# Nanobody design against 2-amino-4-hydroxy-6-hydroxymethyldihydropteridine pyrophosphokinase

Target, a folate-pathway enzyme from Pseudomonadota: MPASRRCTCACANRRRPSPCCAARLAWKSSAAVNAVAEHPGRLSGDAVPTGPVRAHVGLGGNIGDRKANLETAISRLGETPGITLVARSSFIGTEPWGKTDQEWFLNAAIAVDTTLSARQLLETCLAVETAMGRVREEKWGPRIIDLDILTYGDALIDEEGLQVPHPYIAEREFVLEPLAEIAPDLMIGGKTVRELLNKD

Starting nanobody (VHH): DVQLQASGGGSVQAGGSLRLSCVASQNISSFDRLGWYRQVPGSQRERVALIAGANIIYAGSVEGRFTISRDNAKNSIYLQMNNLKPEDSAVYYCRAANEGQYWGQGTQVTVSS

Predicted structure:
């Protein structure tokens, strides 16, 4: 959401991703339709852009040759028709969650220019993850690579399986630090990456 | 393996200045992230200043008063702390990070009112 609660508006920041979509439909069918402006930047995940869109993708992995795995994922994304790699962060090691016998994660962020819709970009990320697979048969075991769409232009998307901006960016330093390396002034929920890292 | 040695802490009165230094055992140009963090007893370590690639980020509580810098020729990272306040009292740790993360041993800063 590009502007804060300046929205103007009644209910902007807030709120209710899935009810917001449902409320939008209900709003359309009621008298409020004529009184309520749509939020700026709201987009269907299927909308095909008319020109390149700057998107950011987060990468993480904690098993095997982590550096090679992240490099392979970046390379596959960059070789995908409709995706152009614009910038990539260096890799950062972070402690794993839960089990102490796991390796540290390596994390990175990339910026791409894409002519794909947000849904197509998600499908590409999922296809890369699936092709790279999992090394353990255990449910809940670590996978070789995690790819998350962080932003897609200034769009606000809240659909099944596709939330943009990624809902947990502001809470995750392992996302914000690599983003600060390549896009410190990127706006996420009314604050820049720089501002999000400055919170105490 | 990288070793970081932090120094320059001490006691000052509010409004005073200190300059922290952190010397690395290896060339710091190989690190993509360099920073200073601080910790008071019983709290989590918090970021004070970060060099991330070409960008510098400060905690809101220190912006305008603290300046992080690096000197690659001396393998050193600095934190100039001006207009110190009692709430700046903490142990300060330097950090150098790439695929790994390396921490200095800390240096105590105590600001008296």
């Amino acid at each position: 959401m590009p502007a804060s609660r300046r929205c103007t508006c009644a209910c902007a920041n807030r709120r209710r991703p899935s009810p917001c979509c449902a409320a939008r439909l209900a709003w359309k069918s009621s008298a409020a339709v004529n009184a309520v402006a749509e939020h700026p930047g709201r987009l269907s995940g299927d909308a095909v852009p008319t020109g390149p869109v700057r998107a950011h993708v987060g990468l993480g992995g904690n098993i095997g040759d982590r550096k090679a795995n992240l490099e392979t994922a970046i390379s596959r994304l960059g070789e995908t028709p409709g995706i152009t790699l614009v910038a990539r962060s260096s890799f950062i090691g972070t402690e794993p969650w839960g089990k102490t016998d796991q390796e540290w994660f390596l994390n990175a962020a990339i910026a791409v220019d894409t002519t794909l819709s947000a849904r197509q970009l998600l499908e590409t990320c999922l296809a890369v993850e699936t092709a790279m697979g999992r090394v353990r048969e255990e449910k809940w075991g670590p996978r070789i690579i995690d790819l998350d769409i962080l932003t897609y232009g200034d769009a606000l998307i809240d659909e099944e399986g596709l939330q943009v901006p990624h809902p947990y960016i502001a809470e995750r330093e392992f996302v914000l630090e690599p983003l600060a390396e390549i896009a410190p002034d990127l706006m996420i929920g009314g604050k820049t990456v720089r501002e999000l890292l400055n919170k105490d | 393996d990288v070793q970081l040695q932090a120094s320059g802490g001490g006691s000052v009165q509010a409004g005073g200045s200190l300059r922290l230094s952190c010397v690395a055992s290896q060339n710091i140009s190989s690190f993509d992230r360099l920073g200073w963090y601080r910790q008071v007893p019983g709290s989590q370590r918090e970021r004070v200043a970060l060099i991330a690639g070409a960008n510098i980020i400060y905690a809101g509580s220190v912006e305008g008063r603290f300046t992080i810098s690096r000197d690659n020729a001396k393998n050193s990272i600095y934190l100039q702390m001006n207009n110190l306040k009692p709430e700046d009292s903490a142990v300060y740790y330097c950090r150098a990070a790439n695929e790994g993360q390396y921490w200095g041993q800390g240096t105590q800063v105590t600001v008296s009112s």

The site on the target took in helical residues around Glu177, Glu181 and Arg194, strand residues including Ile92 and Leu106, and loop residues such as Ser90 and Trp104. Numbering is sequential along each chain, not by an antibody scheme. All structures and binding effects were computed with a model, not measured. Each variant was built on, and compared with, the best design so far, called the incumbent.

Variant 1. R95Q, in CDR3, made a far poorer predicted binder. Arg95 had formed a salt bridge with the target's Glu177, and with glutamine the model found no reliable binding arrangement. A shorter, neutral side chain probably could not replace that charge pairing.

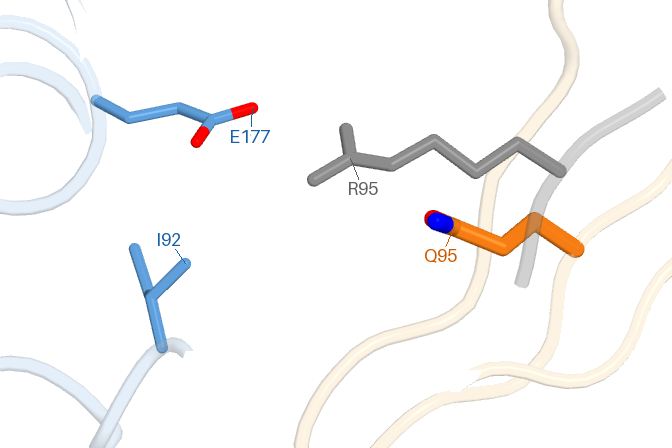
R95Q beside target Ile92 and Glu177, with the old side chain gray, the new one orange and target residues blue. Throughout, dashed lines are the polar contacts of just the one model drawn; the text follows the consensus of the predictions, so the two can differ.

Variant 2. E99D, in CDR3, decreased predicted affinity. Asp99 kept the salt bridge to target Lys67 but lost glutamate's packing against Leu106, while the binder's Gln101 gained packing against target Gly93. The charge was unchanged, so the shorter side chain may simply have fitted less well.

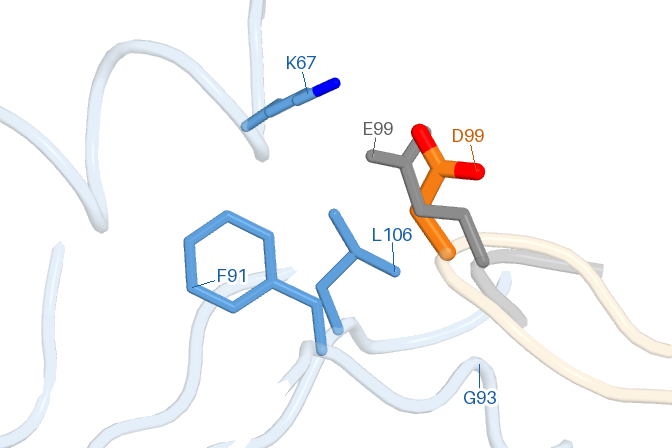
E99D with target Lys67, Phe91, Gly93 and Leu106.

Variant 3. D32E, in CDR1, left predicted affinity about the same. Glu32 still lay against target Ser90 but lacked the hydrogen bond that aspartate had made to it. Either acid put a negative charge close to the target's Glu181. The starting design remained the incumbent.

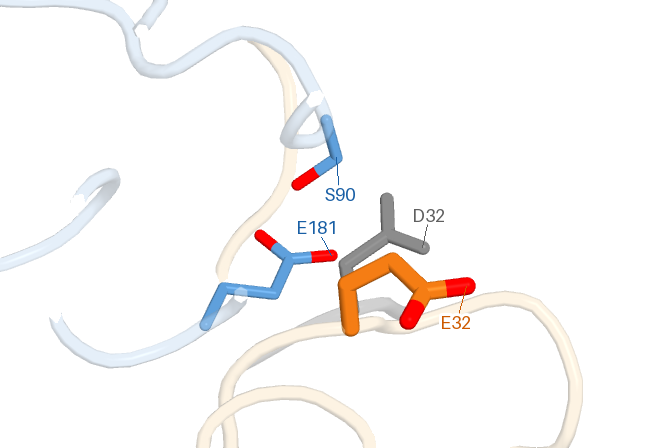
D32E with target Ser90 and Glu181.

Variant 4. L50T, in CDR2, had a negative predicted effect. Leu50 had rested against target Glu177, whereas Thr50 made no consistent contact, and the binder's Arg47 lost its hydrogen bond to the backbone of target Leu197. Threonine was probably too short to fill the space.

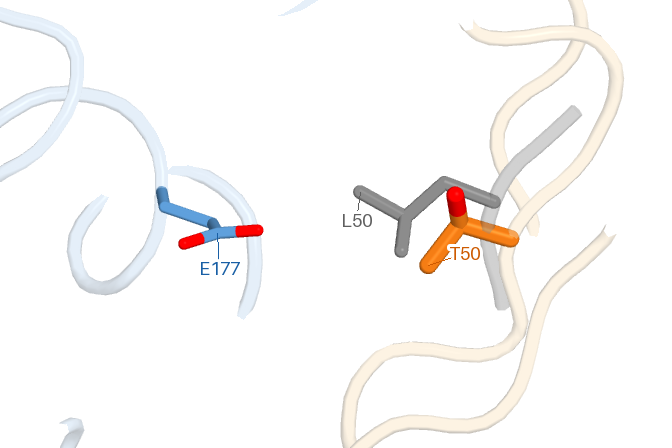
L50T with target Glu177.

Variant 5. A59I in CDR2 and E99Y in CDR3 together made binding much less likely, by the model. Ile59 packed against target Asn198, which alanine had only grazed. Tyr99 lay against target Phe91 and Leu106 but gave up the Lys67 salt bridge, and the binder's Arg33 gained a hydrogen bond to the backbone of target Glu177. The lost charge pair may have outweighed these gains, but the two substitutions could not be judged separately.

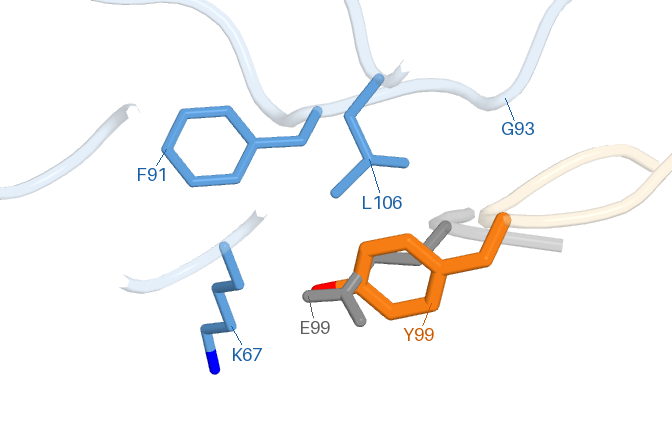
E99Y with target Lys67, Phe91, Gly93 and Leu106.

Variant 6. N55W, in CDR2, sharply decreased predicted affinity. Asn55 had hydrogen-bonded to the backbone of target Ala180 and Glu181 and sat against Pro184. The variant could not be placed with confidence, plausibly because a bulky indole could not reproduce the close polar fit of a small amide.

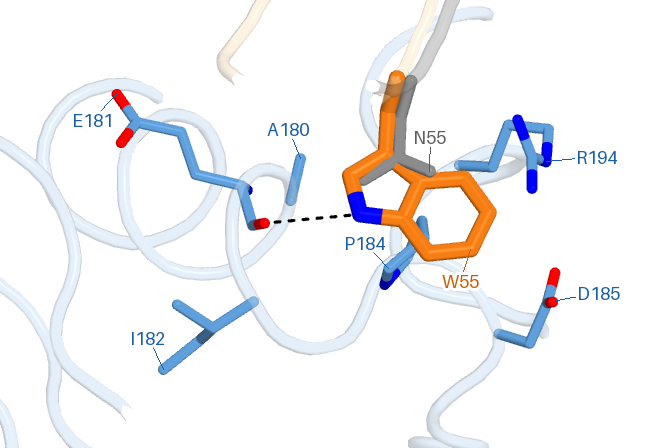
N55W with target Ala180, Glu181, Pro184 and Arg194.

Variant 7. R33I, in CDR1, gave a better predicted binder and became the incumbent. Arg33 had made salt bridges with target Glu177 and Glu181, hydrogen-bonded to Ser90 and the Phe91 backbone, and packed against Ile92 and Glu177. Ile33 kept only the contact with target Ile92, so the contacts alone did not explain the gain. Possibly this spot suited a nonpolar group, since burying a charge carries a desolvation cost that salt bridges do not always repay.

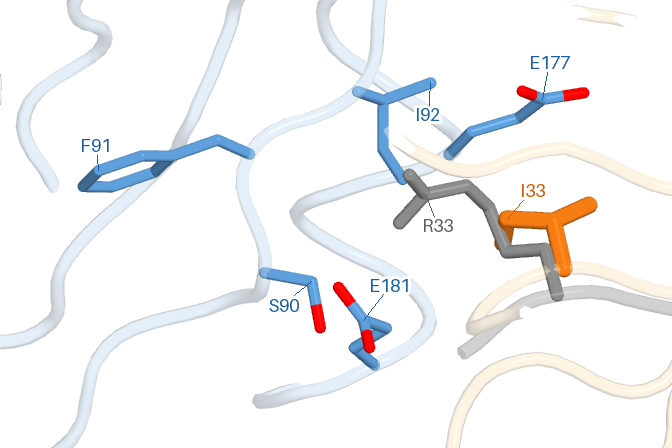
R33I with target Ser90, Phe91, Ile92, Glu177 and Glu181.

Variant 8. G53V, in CDR2, was expected to reduce affinity greatly. Gly53 had only brushed target Glu181, yet the valine variant had no dependable modelled placement. The loop may have needed glycine's backbone freedom, or lacked room for a branched side chain.

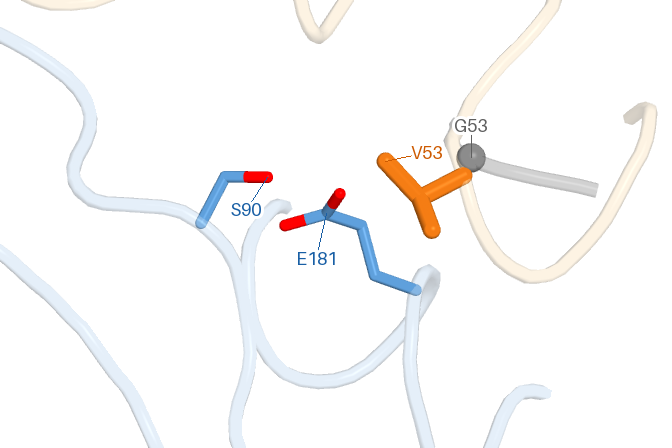
G53V laid onto the earlier design's pose, with target Ser90 and Glu181.

Variant 9. Combining L50F in CDR2 with R95I in CDR3 had a strongly negative predicted effect. In the incumbent, Leu50 lightly touched target Glu177 and Leu197, while Arg95 paired with Glu177. No convincing complex emerged for the variant. Losing the salt bridge could have been enough, as R95Q suggested, so the effect of Phe50 remained unknown.

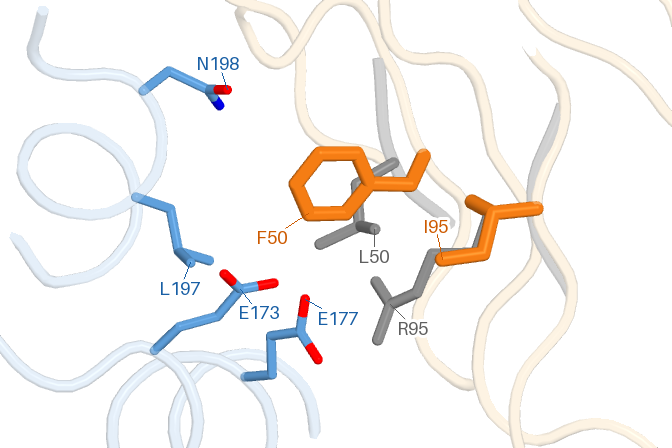
R95I and L50F laid onto the earlier design's pose, with target Glu173, Glu177, Leu197 and Asn198.

Variant 10. Combining I33F in CDR1 with G100Y in CDR3 increased predicted affinity, and both were carried forward. Where Ile33 had reached only target Ile92, Phe33 also covered Ser90, Glu177, Pro178 and Glu181. The binder's Ala97 joined in against target Ile92. Gly100 had grazed target Trp104, and Tyr100 made similarly light contact with it, Arg66 and Gly93. The broad packing of Phe33 was a plausible source of the gain, but neither substitution was tested alone.

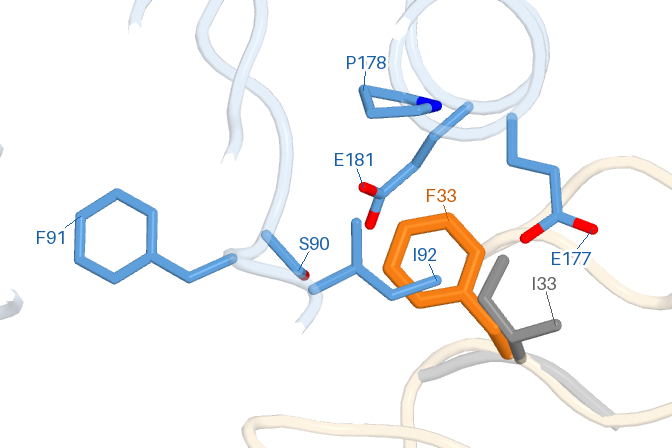
I33F with target Ser90, Ile92, Glu177, Pro178 and Glu181.

Variant 11. E99D, now on the new incumbent, produced a much poorer predicted binder. Here Glu99 had only packed against target Leu106, while Asp99 kept that contact and added a salt bridge to Lys67. The contacts did not account for the drop, but aspartate had now trailed glutamate in both backgrounds.

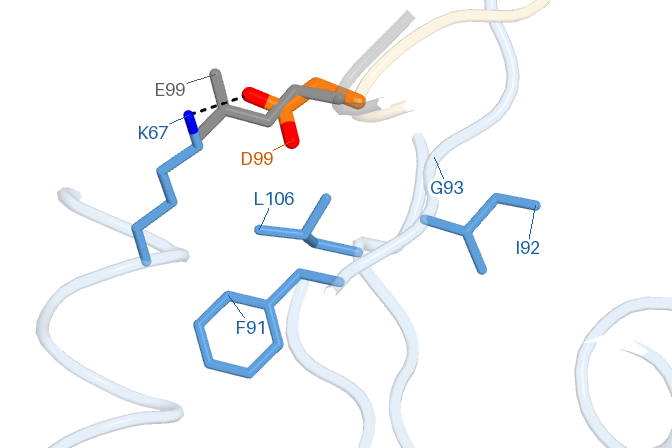
E99D with target Lys67, Phe91, Ile92, Gly93 and Leu106.

Variant 12. With I57K, in CDR2, predicted affinity fell steeply. Ile57 had packed against target Arg194, and the model could not settle on a complex for the lysine variant. Swapping a hydrophobic contact for a positive charge beside an arginine probably introduced repulsion.

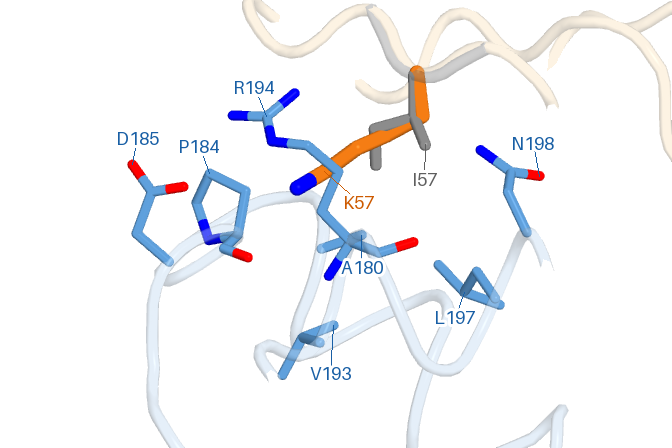
I57K laid onto the earlier design's pose, with target Pro184, Arg194, Leu197 and Asn198.

Variant 13. D32N, in CDR1, was expected to enhance affinity, and this variant became the incumbent. Asn32 preserved the hydrogen bond and packing with target Ser90 while removing the negative charge near Glu181. The binder's Ile57 also gained contact with target Leu197. Relief of charge repulsion was the likely reason, consistent with D32E keeping the charge and bringing no gain.

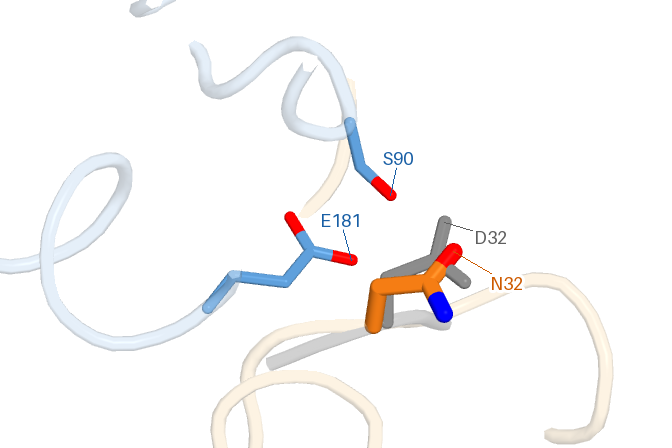
D32N with target Ser90 and Glu181.

Variant 14. R95F, in CDR3, was less likely to bind, by the model. Phe95 lost the salt bridge to target Glu177 and found no stable contact in its place, although the binder's Arg47 gained packing against target Leu197. Like the earlier replacements of Arg95, this suggested that the positive charge mattered.

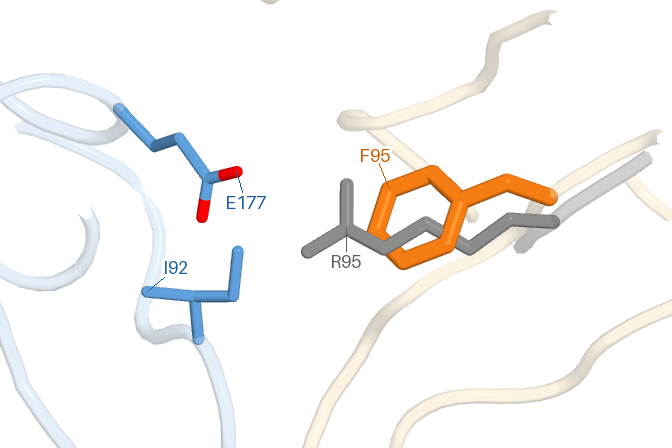
R95F with target Ile92 and Glu177.

Variant 15. For F33H, in CDR1, the predicted effect was negative. His33 stayed against target Ile92 and Glu177 and hydrogen-bonded to Glu181, but lacked phenylalanine's packing on Ser90, Pro178 and Glu181. The binder also lost the hydrogen bond from Asn32 to target Ser90 and the contact of Ala97 with target Ile92. A smaller, more polar ring apparently covered this patch less well.

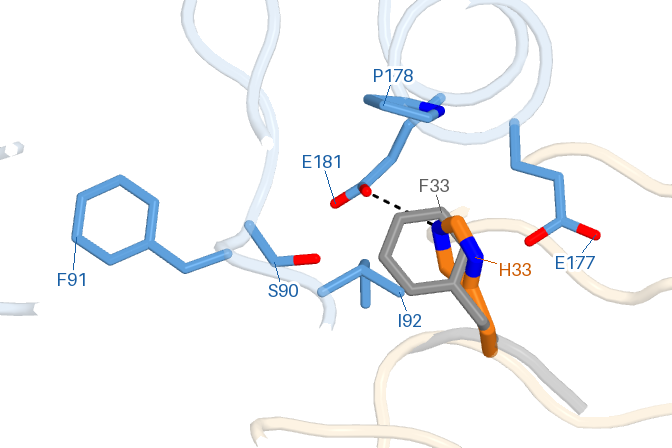
F33H with target Ser90, Ile92, Glu177, Pro178 and Glu181.

Variant 16. F33L also decreased predicted affinity. Of the target residues that phenylalanine had covered, Leu33 reached only Ile92 and Glu177. The binder's Ala97 and Tyr100 lost packing against target Ile92 and Glu103, respectively, while its Arg47 gained contact with target Leu197. Hydrophobicity alone seemed unable to match the broad, flat ring.

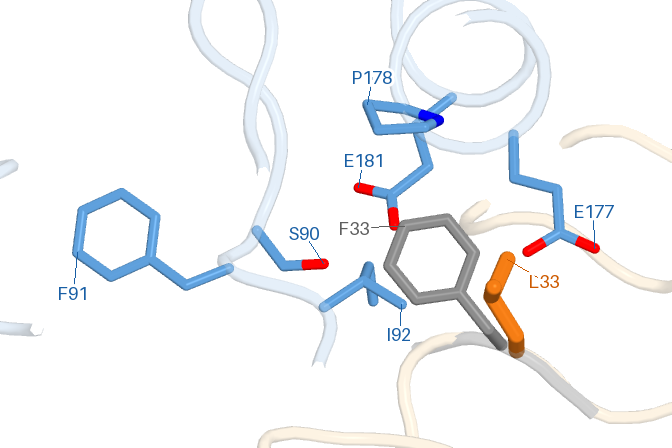
F33L with target Ser90, Ile92, Glu177, Pro178 and Glu181.

Variant 17. L50M, in CDR2, had an essentially neutral predicted effect and was not kept. Met50 lay against target Glu177 as leucine had, although the binder's Ile57 lost contact with target Leu197. Unlike threonine, methionine was probably long enough to fill the space.

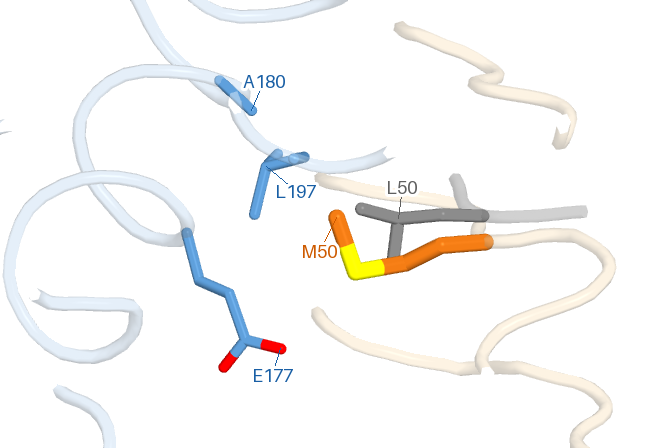
L50M with target Glu177, Ala180 and Leu197.

The best design overall was variant 13, which carried D32N, R33F and G100Y relative to the start. It was a far better predicted binder than the starting nanobody, with a confidently modelled interface.

Final sequence: DVQLQASGGGSVQAGGSLRLSCVASQNISSFNFLGWYRQVPGSQRERVALIAGANIIYAGSVEGRFTISRDNAKNSIYLQMNNLKPEDSAVYYCRAANEYQYWGQGTQVTVSS

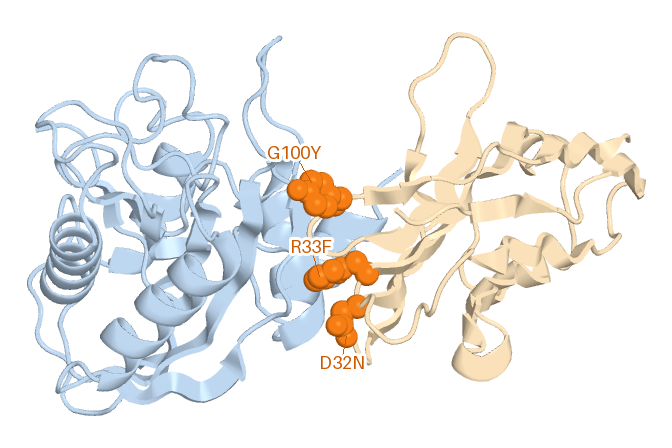
The whole final complex, with the target pale blue, the binder pale orange and side chains that differ from the start as orange spheres.

The predictions favored a binder organized around the target's Glu177. In the final model, binder Arg95 and framework Arg47 formed salt bridges with it, Tyr37 hydrogen-bonded to it, and Leu50 and Phe33 packed against it. Position 95 did best as arginine, and position 50 with a fairly long nonpolar side chain, leucine or methionine. Position 33 favored a broad hydrophobic ring spanning target Ile92 and Pro178, and position 32 a neutral amide hydrogen-bonded to target Ser90.

In CDR2, the predictions favored keeping Gly53, Asn55 against the target backbone, and hydrophobic Ile57 beside target Arg194. In CDR3 they favored Glu99 near target Lys67 and Leu106. Tyr100 lay against target Glu103 and Trp104 in the final model, but its own contribution was never isolated. By the model, the things to avoid were an uncharged residue at binder position 95, bulk at 53 or 55, shorter side chains at 50 or 99, a positive charge facing target Arg194, and a negative one next to target Glu181.